Shaping a nanobody against an ABM domain protein

A lone tryptophan, set in a strand, marks the site considered here on an ABM domain-containing protein from Actinomycetes. Nearby helices contribute phenylalanines, and charged side chains lie among and around them.

Target sequence: MARCFQSVGLTPAEHRDDFVRAARKTGRESVANEPGSYRFEVIADETDPDLFYLNEVYADLDAFNTHADGPYFSAFFAEASAYAEGPKWLMRGTLVGDGVA

Starting nanobody: EVQLVESGGGLVQPGGSLRLSCAASGFALIYAWNSWVRQAPGKGLEWIGRIDGDGNTKYNPSLKSLVTISRDNSKNTLYLQMNSLRAEDTATYYCARAPFTDEPYENELAGLDYWGQGTTVTVSS

The predicted pose of the binder on its target:
């Protein structure tokens, strides 16, 4: 069953564009090149411009762990950790209906 | 690539305190189970404790009163605070991780797939 992960982090204003570019690039590359990586979306908070969320969906936990150790996430995290705070988990779950229908 | 690098070891007098650090790279600490493990000279591995992605800790009952594990997610760094050290705490201290799982590993050393090089703590007068 598909697994969903949501996290939140803080990015200083001077690095906001850098974070968005790096996170979106990782999302595109992961979804394109990792068969079990279904979604990786960057969400800006409605009121706090420094606050960003990641919404991630994987085929299963093995796919999540493959992504977590993979080259795309590793590159993103290495860059983002230089200036961003976090991440912190908001939610981990199972996609009801698995999204395959 | 996944790497774990321990630091902060050294010589400390009995009764002293010491804080060890473990810098992680190649993965985010919150995406895994992270443990401290030690090995005294000539002895087997002894699990000290772990911290999960939500910050929940679990400790070896025999060490619980002497140690505290914490994490700084922004620095991707794991810490082990040790207090009231004794000669028997002389050991090499390792940081290790296991992949994320829904259920706890069957024993606390199971699933540890990446280990640091270790940092040596000597408790001596």
């Amino acid at each position: 069953m598909a697994r969903c992960f949501q996290s939140v982090g803080l990015t200083p204003a001077e690095h906001r564009d850098d974070f968005v570019r790096a996170a979106r690039k990782t999302g595109r590359e992961s979804v394109a090149n990792e068969p079990g990586s279904y979604r990786f979306e960057v969400i800006a908070d409605e009121t706090d411009p420094d606050l960003f969320y990641l919404n991630e969906v994987y085929a299963d936990l093995d796919a999540f762990n493959t992504h977590a150790d993979g080259p795309y996430f590793s590159a993103f995290f290495a860059e983002a950790s230089a200036y961003a705070e976090g991440p912190k988990w908001l939610m981990r779950g199972t996609l009801v209906g698995d999204g395959v229908a | 690539e996944v790497q774990l690098v321990e630091s902060g070891g050294g010589l400390v007098q009995p009764g002293g305190s010491l804080r060890l650090s473990c810098a992680a790279s190649g993965f985010a600490l919150i995406y895994a189970w992270n443990s401290w493990v030690r090995q005294a000279p000539g002895k087997g591995l002894e699990w000290i404790g772990r911290i999960d992605g939500d910050g929940n800790t679990k400790y070896n009952p025999s060490l619980k009163s002497l140690v505290t594990i914490s994490r700084d997610n922004s620095k991707n760094t794991l810490y082990l605070q040790m207090n009231s050290l004794r000669a028997e705490d002389t050991a090499t201290y390792y940081c290790a991780r296991a992949p994320f799982t829904d259920e706890p590993y069957e024993n606390e050393l199971a699933g540890l797939d990446y280990w640091g090089q270790g940092t040596t703590v000597t408790v001596s007068s």

All structures are modelled, and each mutation's effect is inferred from the modelled interface, with nothing measured. Residues are numbered sequentially along each chain, without an antibody numbering scheme. Mutations are always in the binder, whose variable loops are CDR1, CDR2 and CDR3. Each design is made from and compared with the incumbent, the best design so far.

What does Y31F/D102Y do in CDR1 and CDR3?

Prediction: The pair is computed to be unfavorable. Binder Phe31 still rests against target Phe64, Ala68, Phe73 and Trp89, but lacks the hydroxyl that bonded to target Glu56. Binder Tyr102 trades a salt bridge with target Arg3 for packing on Arg3 and Leu61, and framework hydrogen bonds to the target backbone disappear. Either mutation could be responsible.

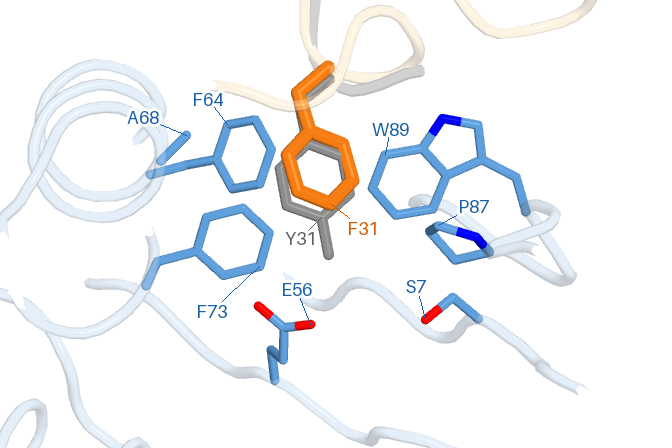
Y31F among target Glu56, Phe64, Phe73 and Trp89, with the old side chain gray, the new one orange and target residues blue. Only one of the repeated predictions is pictured each time, with dashes for its possible hydrogen bonds; the discussion ignores those that don't recur across predictions.

How does G26P/R97G fare in the same loops?

Prediction: It is computed to be unfavorable. Binder Pro26 touches target Ser74 without the backbone hydrogen bond that glycine made. Removing binder Arg97 ends a salt bridge with target Asp69, and binder Tyr31 loses its bond to target Glu56. New packing by binder Phe27 apparently cannot compensate.

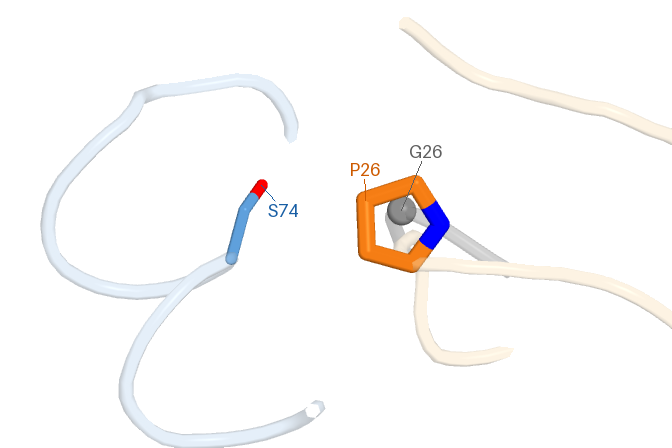
G26P beside target Ser74.

What if A28F puts a ring into CDR1?

Prediction: The computed effect is unfavorable. Binder Ala28 lies against target Phe73 and Phe77, and phenylalanine also reaches target Phe76 and Pro87. However, binder framework residues Asn73 and Ser74 lose their hydrogen bonds to the backbone of target Pro87 and Gly86. The ring may wedge the framework away from that loop.

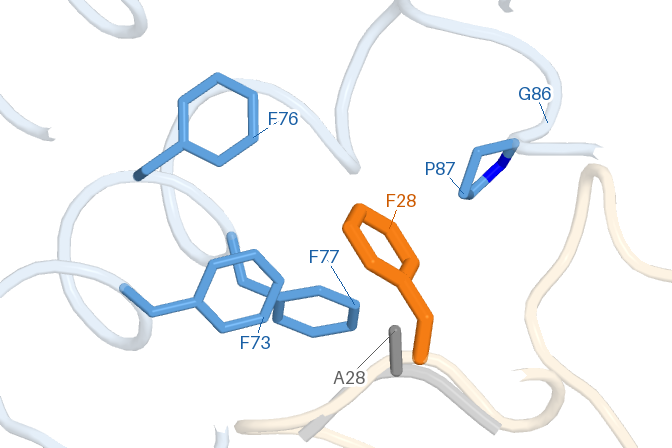
A28F with target Phe73, Phe76, Phe77 and Pro87.

What comes of shrinking neighboring CDR3 residues with F100V/T101G?

Prediction: Together they are computed to be unfavorable. Binder Val100 keeps a backbone hydrogen bond to target Asn65 and contact with Leu61, but gives up target Phe5, Phe64 and Arg92. Binder residue 101 only grazes target Leu61, before and after. This design alone cannot separate the mutations.

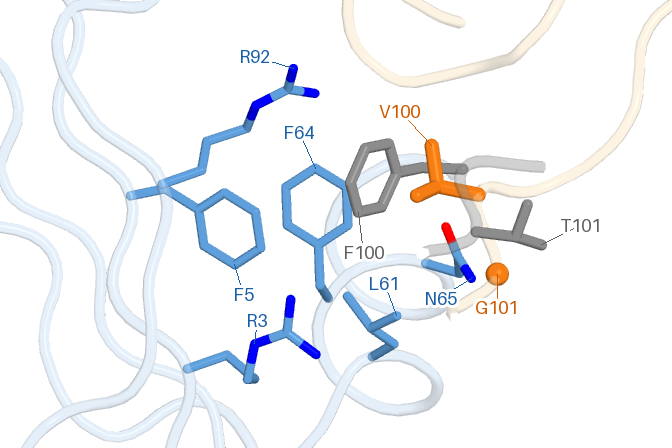
F100V/T101G near target Phe5, Leu61, Phe64 and Asn65.

And F100V by itself?

Prediction: This mutation is computed to be favorable, and the design becomes the incumbent. Binder Val100 lies against target Leu61 and Phe64 and still bonds to Asn65, while binder Ser74 gains a backbone-to-backbone hydrogen bond with target Gly86. The smaller side chain may let the binder settle better. That points to T101G as the earlier liability, perhaps because glycine loosens the loop.

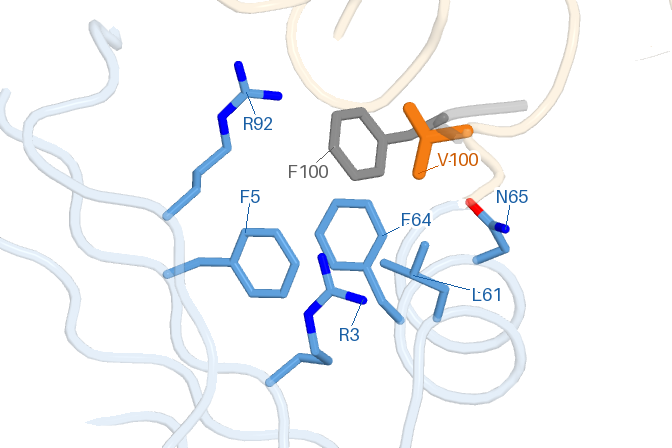
F100V near target Phe5, Leu61, Phe64 and Asn65.

How does a charge in CDR1, G26E, compare?

Prediction: It is computed to be neutral and is not kept. Binder Glu26 retains the backbone hydrogen bond to target Ser74 and adds a side-chain bond, which may gain little over bonding to water.

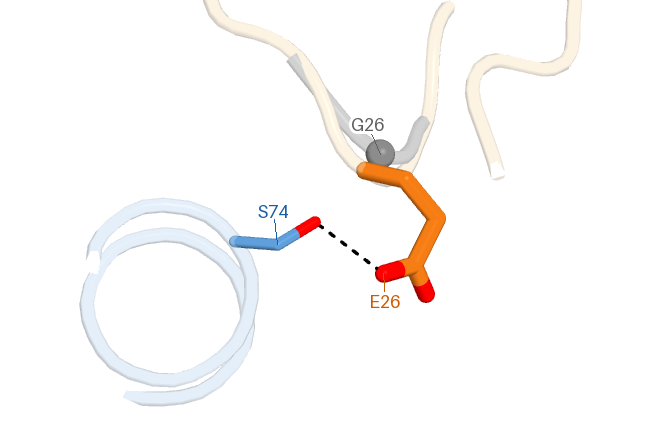
G26E beside target Ser74.

What happens to CDR1 with A28S/Y31W?

Prediction: The combination is computed to be strongly unfavorable. Binder Ser28 loses contact with target Phe73, while binder Trp31 reaches target Phe77 but makes no hydrogen bond to Glu56. The framework's bonds to target Gly86 and Pro87 also go. Both the polarity of serine and the bulk of tryptophan could contribute.

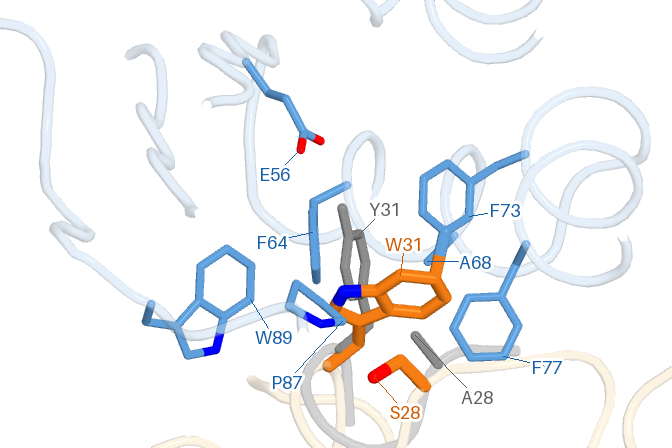
A28S/Y31W among target Glu56, Phe73, Phe77 and Trp89.

What does Y31L do on its own?

Prediction: Leucine is computed to be strongly unfavorable. It touches the same hydrophobic target residues as tyrosine, but cannot hydrogen bond to target Glu56, and the framework again loses its bonds to target Gly86 and Pro87. This part of the site seems to want a ring with a polar tip.

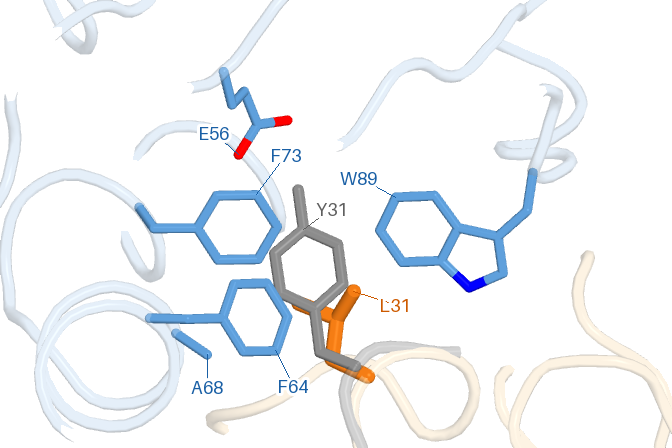
Y31L among target Glu56, Phe64, Phe73 and Trp89.

What if I30V trims the adjacent CDR1 residue?

Prediction: The computed result is unfavorable. Binder Val30 keeps the backbone hydrogen bond to target Trp89 and contact with Pro87, but no longer packs against the tryptophan. Binder Ser74 also loses its backbone-to-backbone bond with target Gly86. Isoleucine's extra carbon probably supplies useful reach.

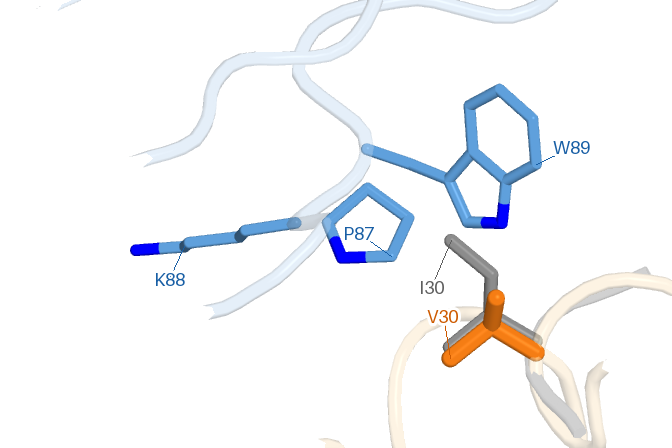
I30V against target Pro87, Lys88 and Trp89.

How does D54Y/R97N fare in CDR2 and CDR3?

Prediction: This design is computed to be strongly unfavorable. In the incumbent, binder Asp54 pairs with target Arg92, and binder Arg97 with target Asp69. Losing those charges is a plausible cause, but the variant cannot be placed reliably on the target, so its contacts are unknown.

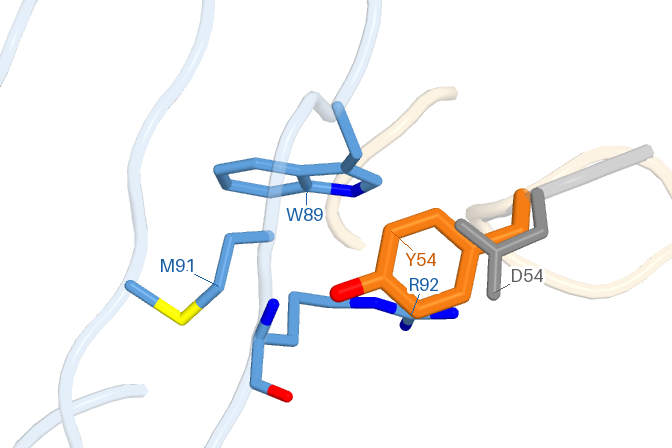
D54Y, laid onto the earlier design's pose, near target Trp89, Met91 and Arg92.

What does an added methyl group, G53A, do in CDR2?

Prediction: It is computed to be strongly unfavorable. Either residue only brushes target Trp89 and Arg92, and elsewhere binder Pro99 loses contact with target Asn65. The contacts do not explain so large an effect. Glycine may permit a backbone shape that alanine resists.

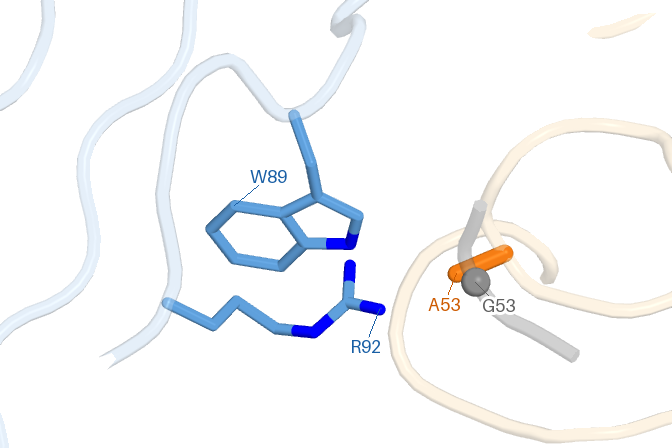
G53A near target Trp89 and Arg92.

What about I30F in CDR1?

Prediction: The computed effect is neutral, so the incumbent stays. Binder Phe30 preserves isoleucine's contacts with target Pro87 and Trp89 and adds Lys88. Reaching the tryptophan appears to matter, while further bulk brings no evident gain.

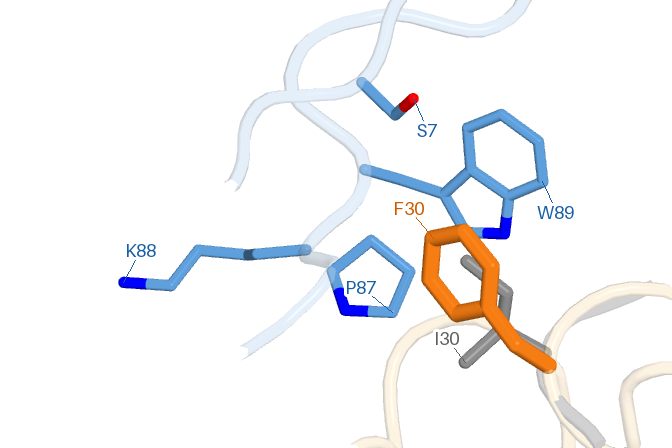
I30F against target Pro87, Lys88 and Trp89.

What follows from P99Y in CDR3?

Prediction: Tyrosine is computed to be favorable, and P99Y joins F100V in the incumbent. Binder Pro99 touched target Asn65, whereas tyrosine also lies against target Asp69 and hydrogen bonds to it. A hydroxyl suits that carboxylate, and the gain seems to outweigh binder Val100 losing contact with target Phe64.

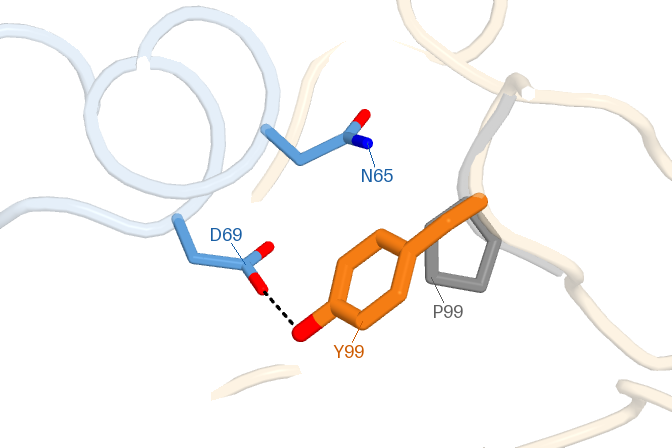
P99Y beside target Asn65 and Asp69.

How does A28V/Y31H compare in CDR1?

Prediction: The pair is computed to be unfavorable. Binder Val28 adds contact with target Pro87. Binder His31 keeps tyrosine's hydrophobic neighbors but loses target Glu56, perhaps because it is too short. The backbone bond from binder Gly26 to target Ser74 also goes, and neither mutation can be singled out.

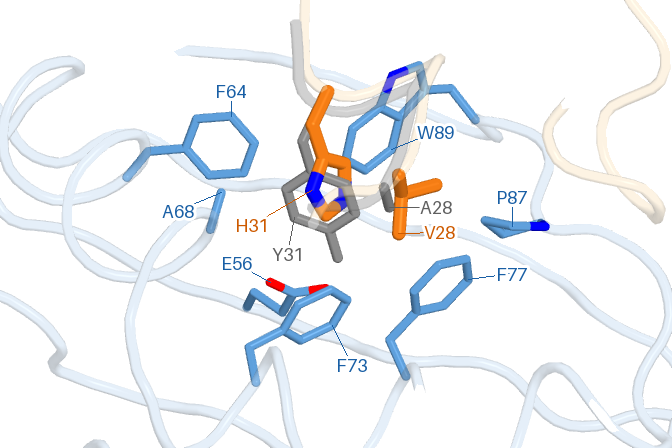
A28V/Y31H among target Glu56, Phe73, Phe77 and Pro87.

What does A28F do now that CDR3 has changed?

Prediction: Here it is computed to be strongly unfavorable. The ring again adds contact with target Pro87, while binder Ser74 loses a hydrogen bond to the backbone of target Gly86. A similar trade in both backgrounds suggests that this position has little spare room.

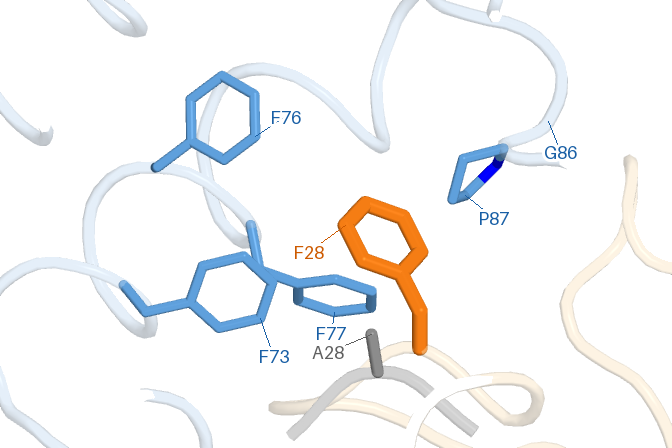
A28F with target Phe73, Phe77, Gly86 and Pro87.

What comes of A32Y/D54M in CDR1 and CDR2?

Prediction: The computed outcome is favorable, and both mutations enter the incumbent. Binder Ala32 had no consistent contact, but tyrosine rests on target Ala68 and hydrogen bonds to its backbone and to target Asp69. Binder Met54 exchanges the salt bridge with target Arg92 for packing against Arg92 and Trp89, a reasonable fit for a flexible, nonpolar chain. Binder Gly26 loses its bond to target Ser74. Either mutation, or both, may supply the gain.

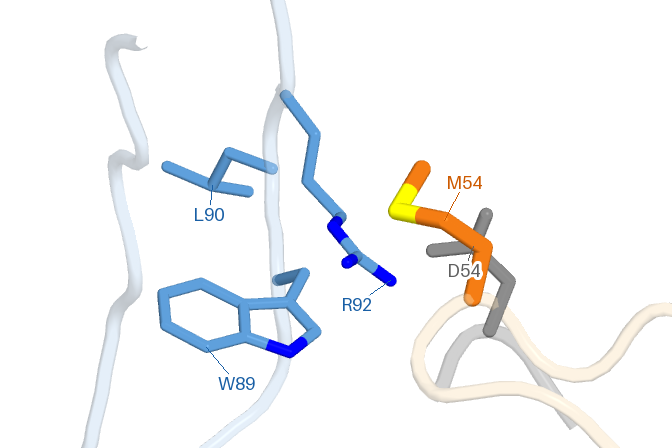
D54M beside target Trp89, Leu90 and Arg92.

What if G26T/A28I brings branched side chains into CDR1?

Prediction: They are computed to be strongly unfavorable. Binder Thr26, like glycine, hardly meets the target, while binder Ile28 adds target Pro87. Binder Tyr32 loses its bond to the backbone of target Ala68, and framework contacts with target Gly86 are lost. Crowding at binder position 28 would fit, though it is not isolated here.

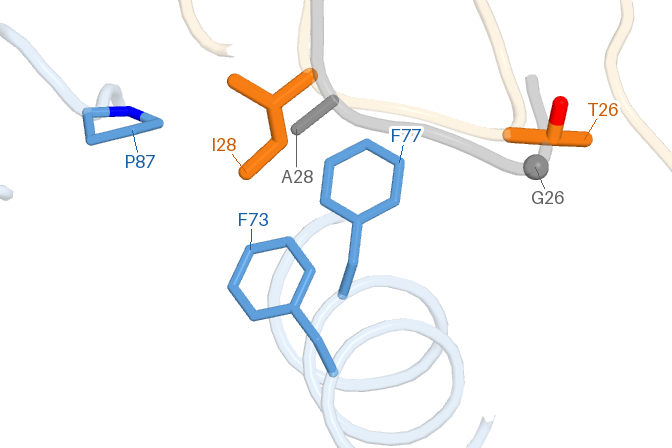
G26T/A28I near target Phe73, Phe77 and Pro87.

How does D102Y fare alone in CDR3?

Prediction: Its computed effect is strongly unfavorable. The mutation removes the carboxylate that paired with target Arg3, which suggests that this salt bridge matters. No dependable arrangement of the complex emerges, so tyrosine's contacts cannot be described.

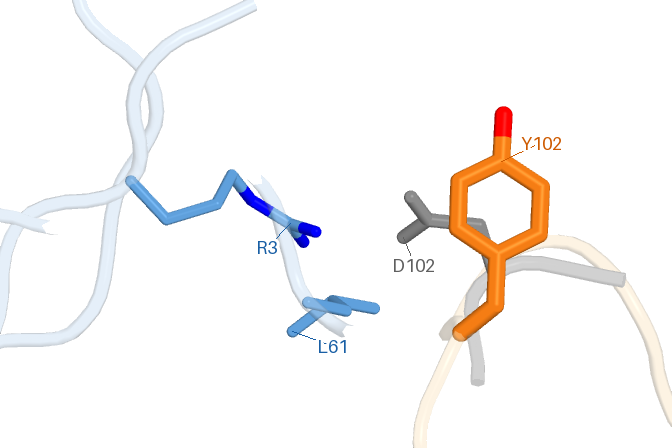
D102Y near target Arg3 and Leu61.

What does Y31L/T101E do across CDR1 and CDR3?

Prediction: The design is computed to be strongly unfavorable, and its position on the target is uncertain. Binder Tyr31 had bonded to target Glu56, while binder Thr101 only skimmed target Leu61. Y31L was costly alone and may be explanation enough, leaving the effect of T101E unknown.

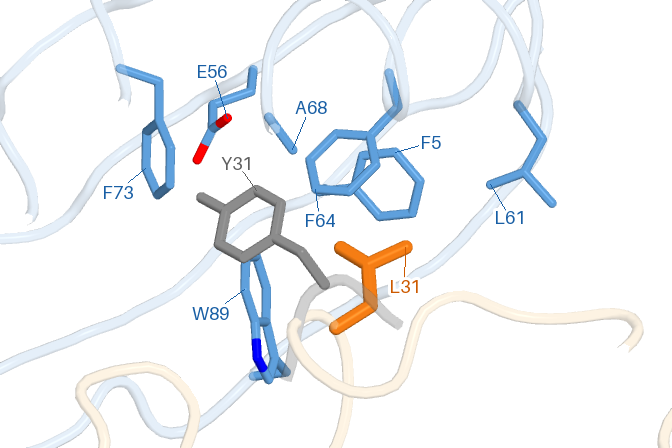
Y31L among target Glu56, Phe64, Phe73 and Trp89.

The best design overall carries A32Y/D54M/P99Y/F100V. It is computed to be far more favorable than the start, and its interface is predicted with confidence.

Final sequence: EVQLVESGGGLVQPGGSLRLSCAASGFALIYYWNSWVRQAPGKGLEWIGRIDGMGNTKYNPSLKSLVTISRDNSKNTLYLQMNSLRAEDTATYYCARAYVTDEPYENELAGLDYWGQGTTVTVSS

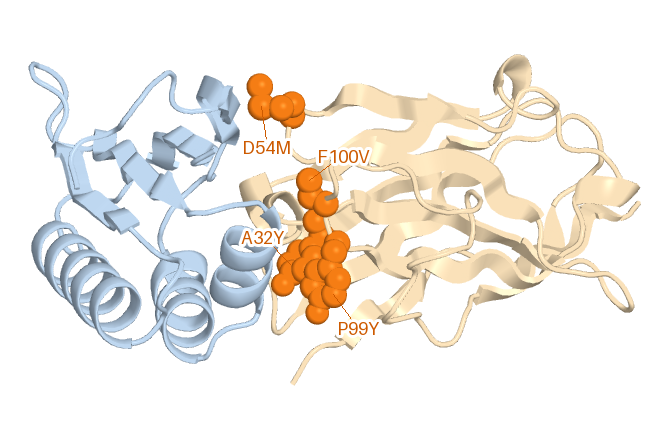
The final complex, with the target pale blue, the binder pale orange and side chains that differ from the start as orange spheres.

The predictions favor a binder whose CDR1 fits closely against the target's aromatic residues. That means a small alanine at binder position 28, a hydrophobic side chain at 30 long enough to reach target Trp89, and tyrosine at 31 to pack among the rings while bonding to target Glu56. Binder Tyr32 and Met54 are favored as a pair, extending contact to target Ala68, Asp69 and Trp89.

In CDR3, they favor binder Tyr99 facing target Asp69, a compact Val100 against target Leu61, and an acidic Asp102 opposite target Arg3. Binder Arg97 also pairs with target Asp69, although its contribution is never isolated.

The predictions argue against bulk at binder position 28, replacing binder Tyr31 or Gly53, and glycine at 101 next to Val100. They also caution against extra packing that costs binder Asn73 and Ser74 their hydrogen bonds to the target loop at Gly86 and Pro87.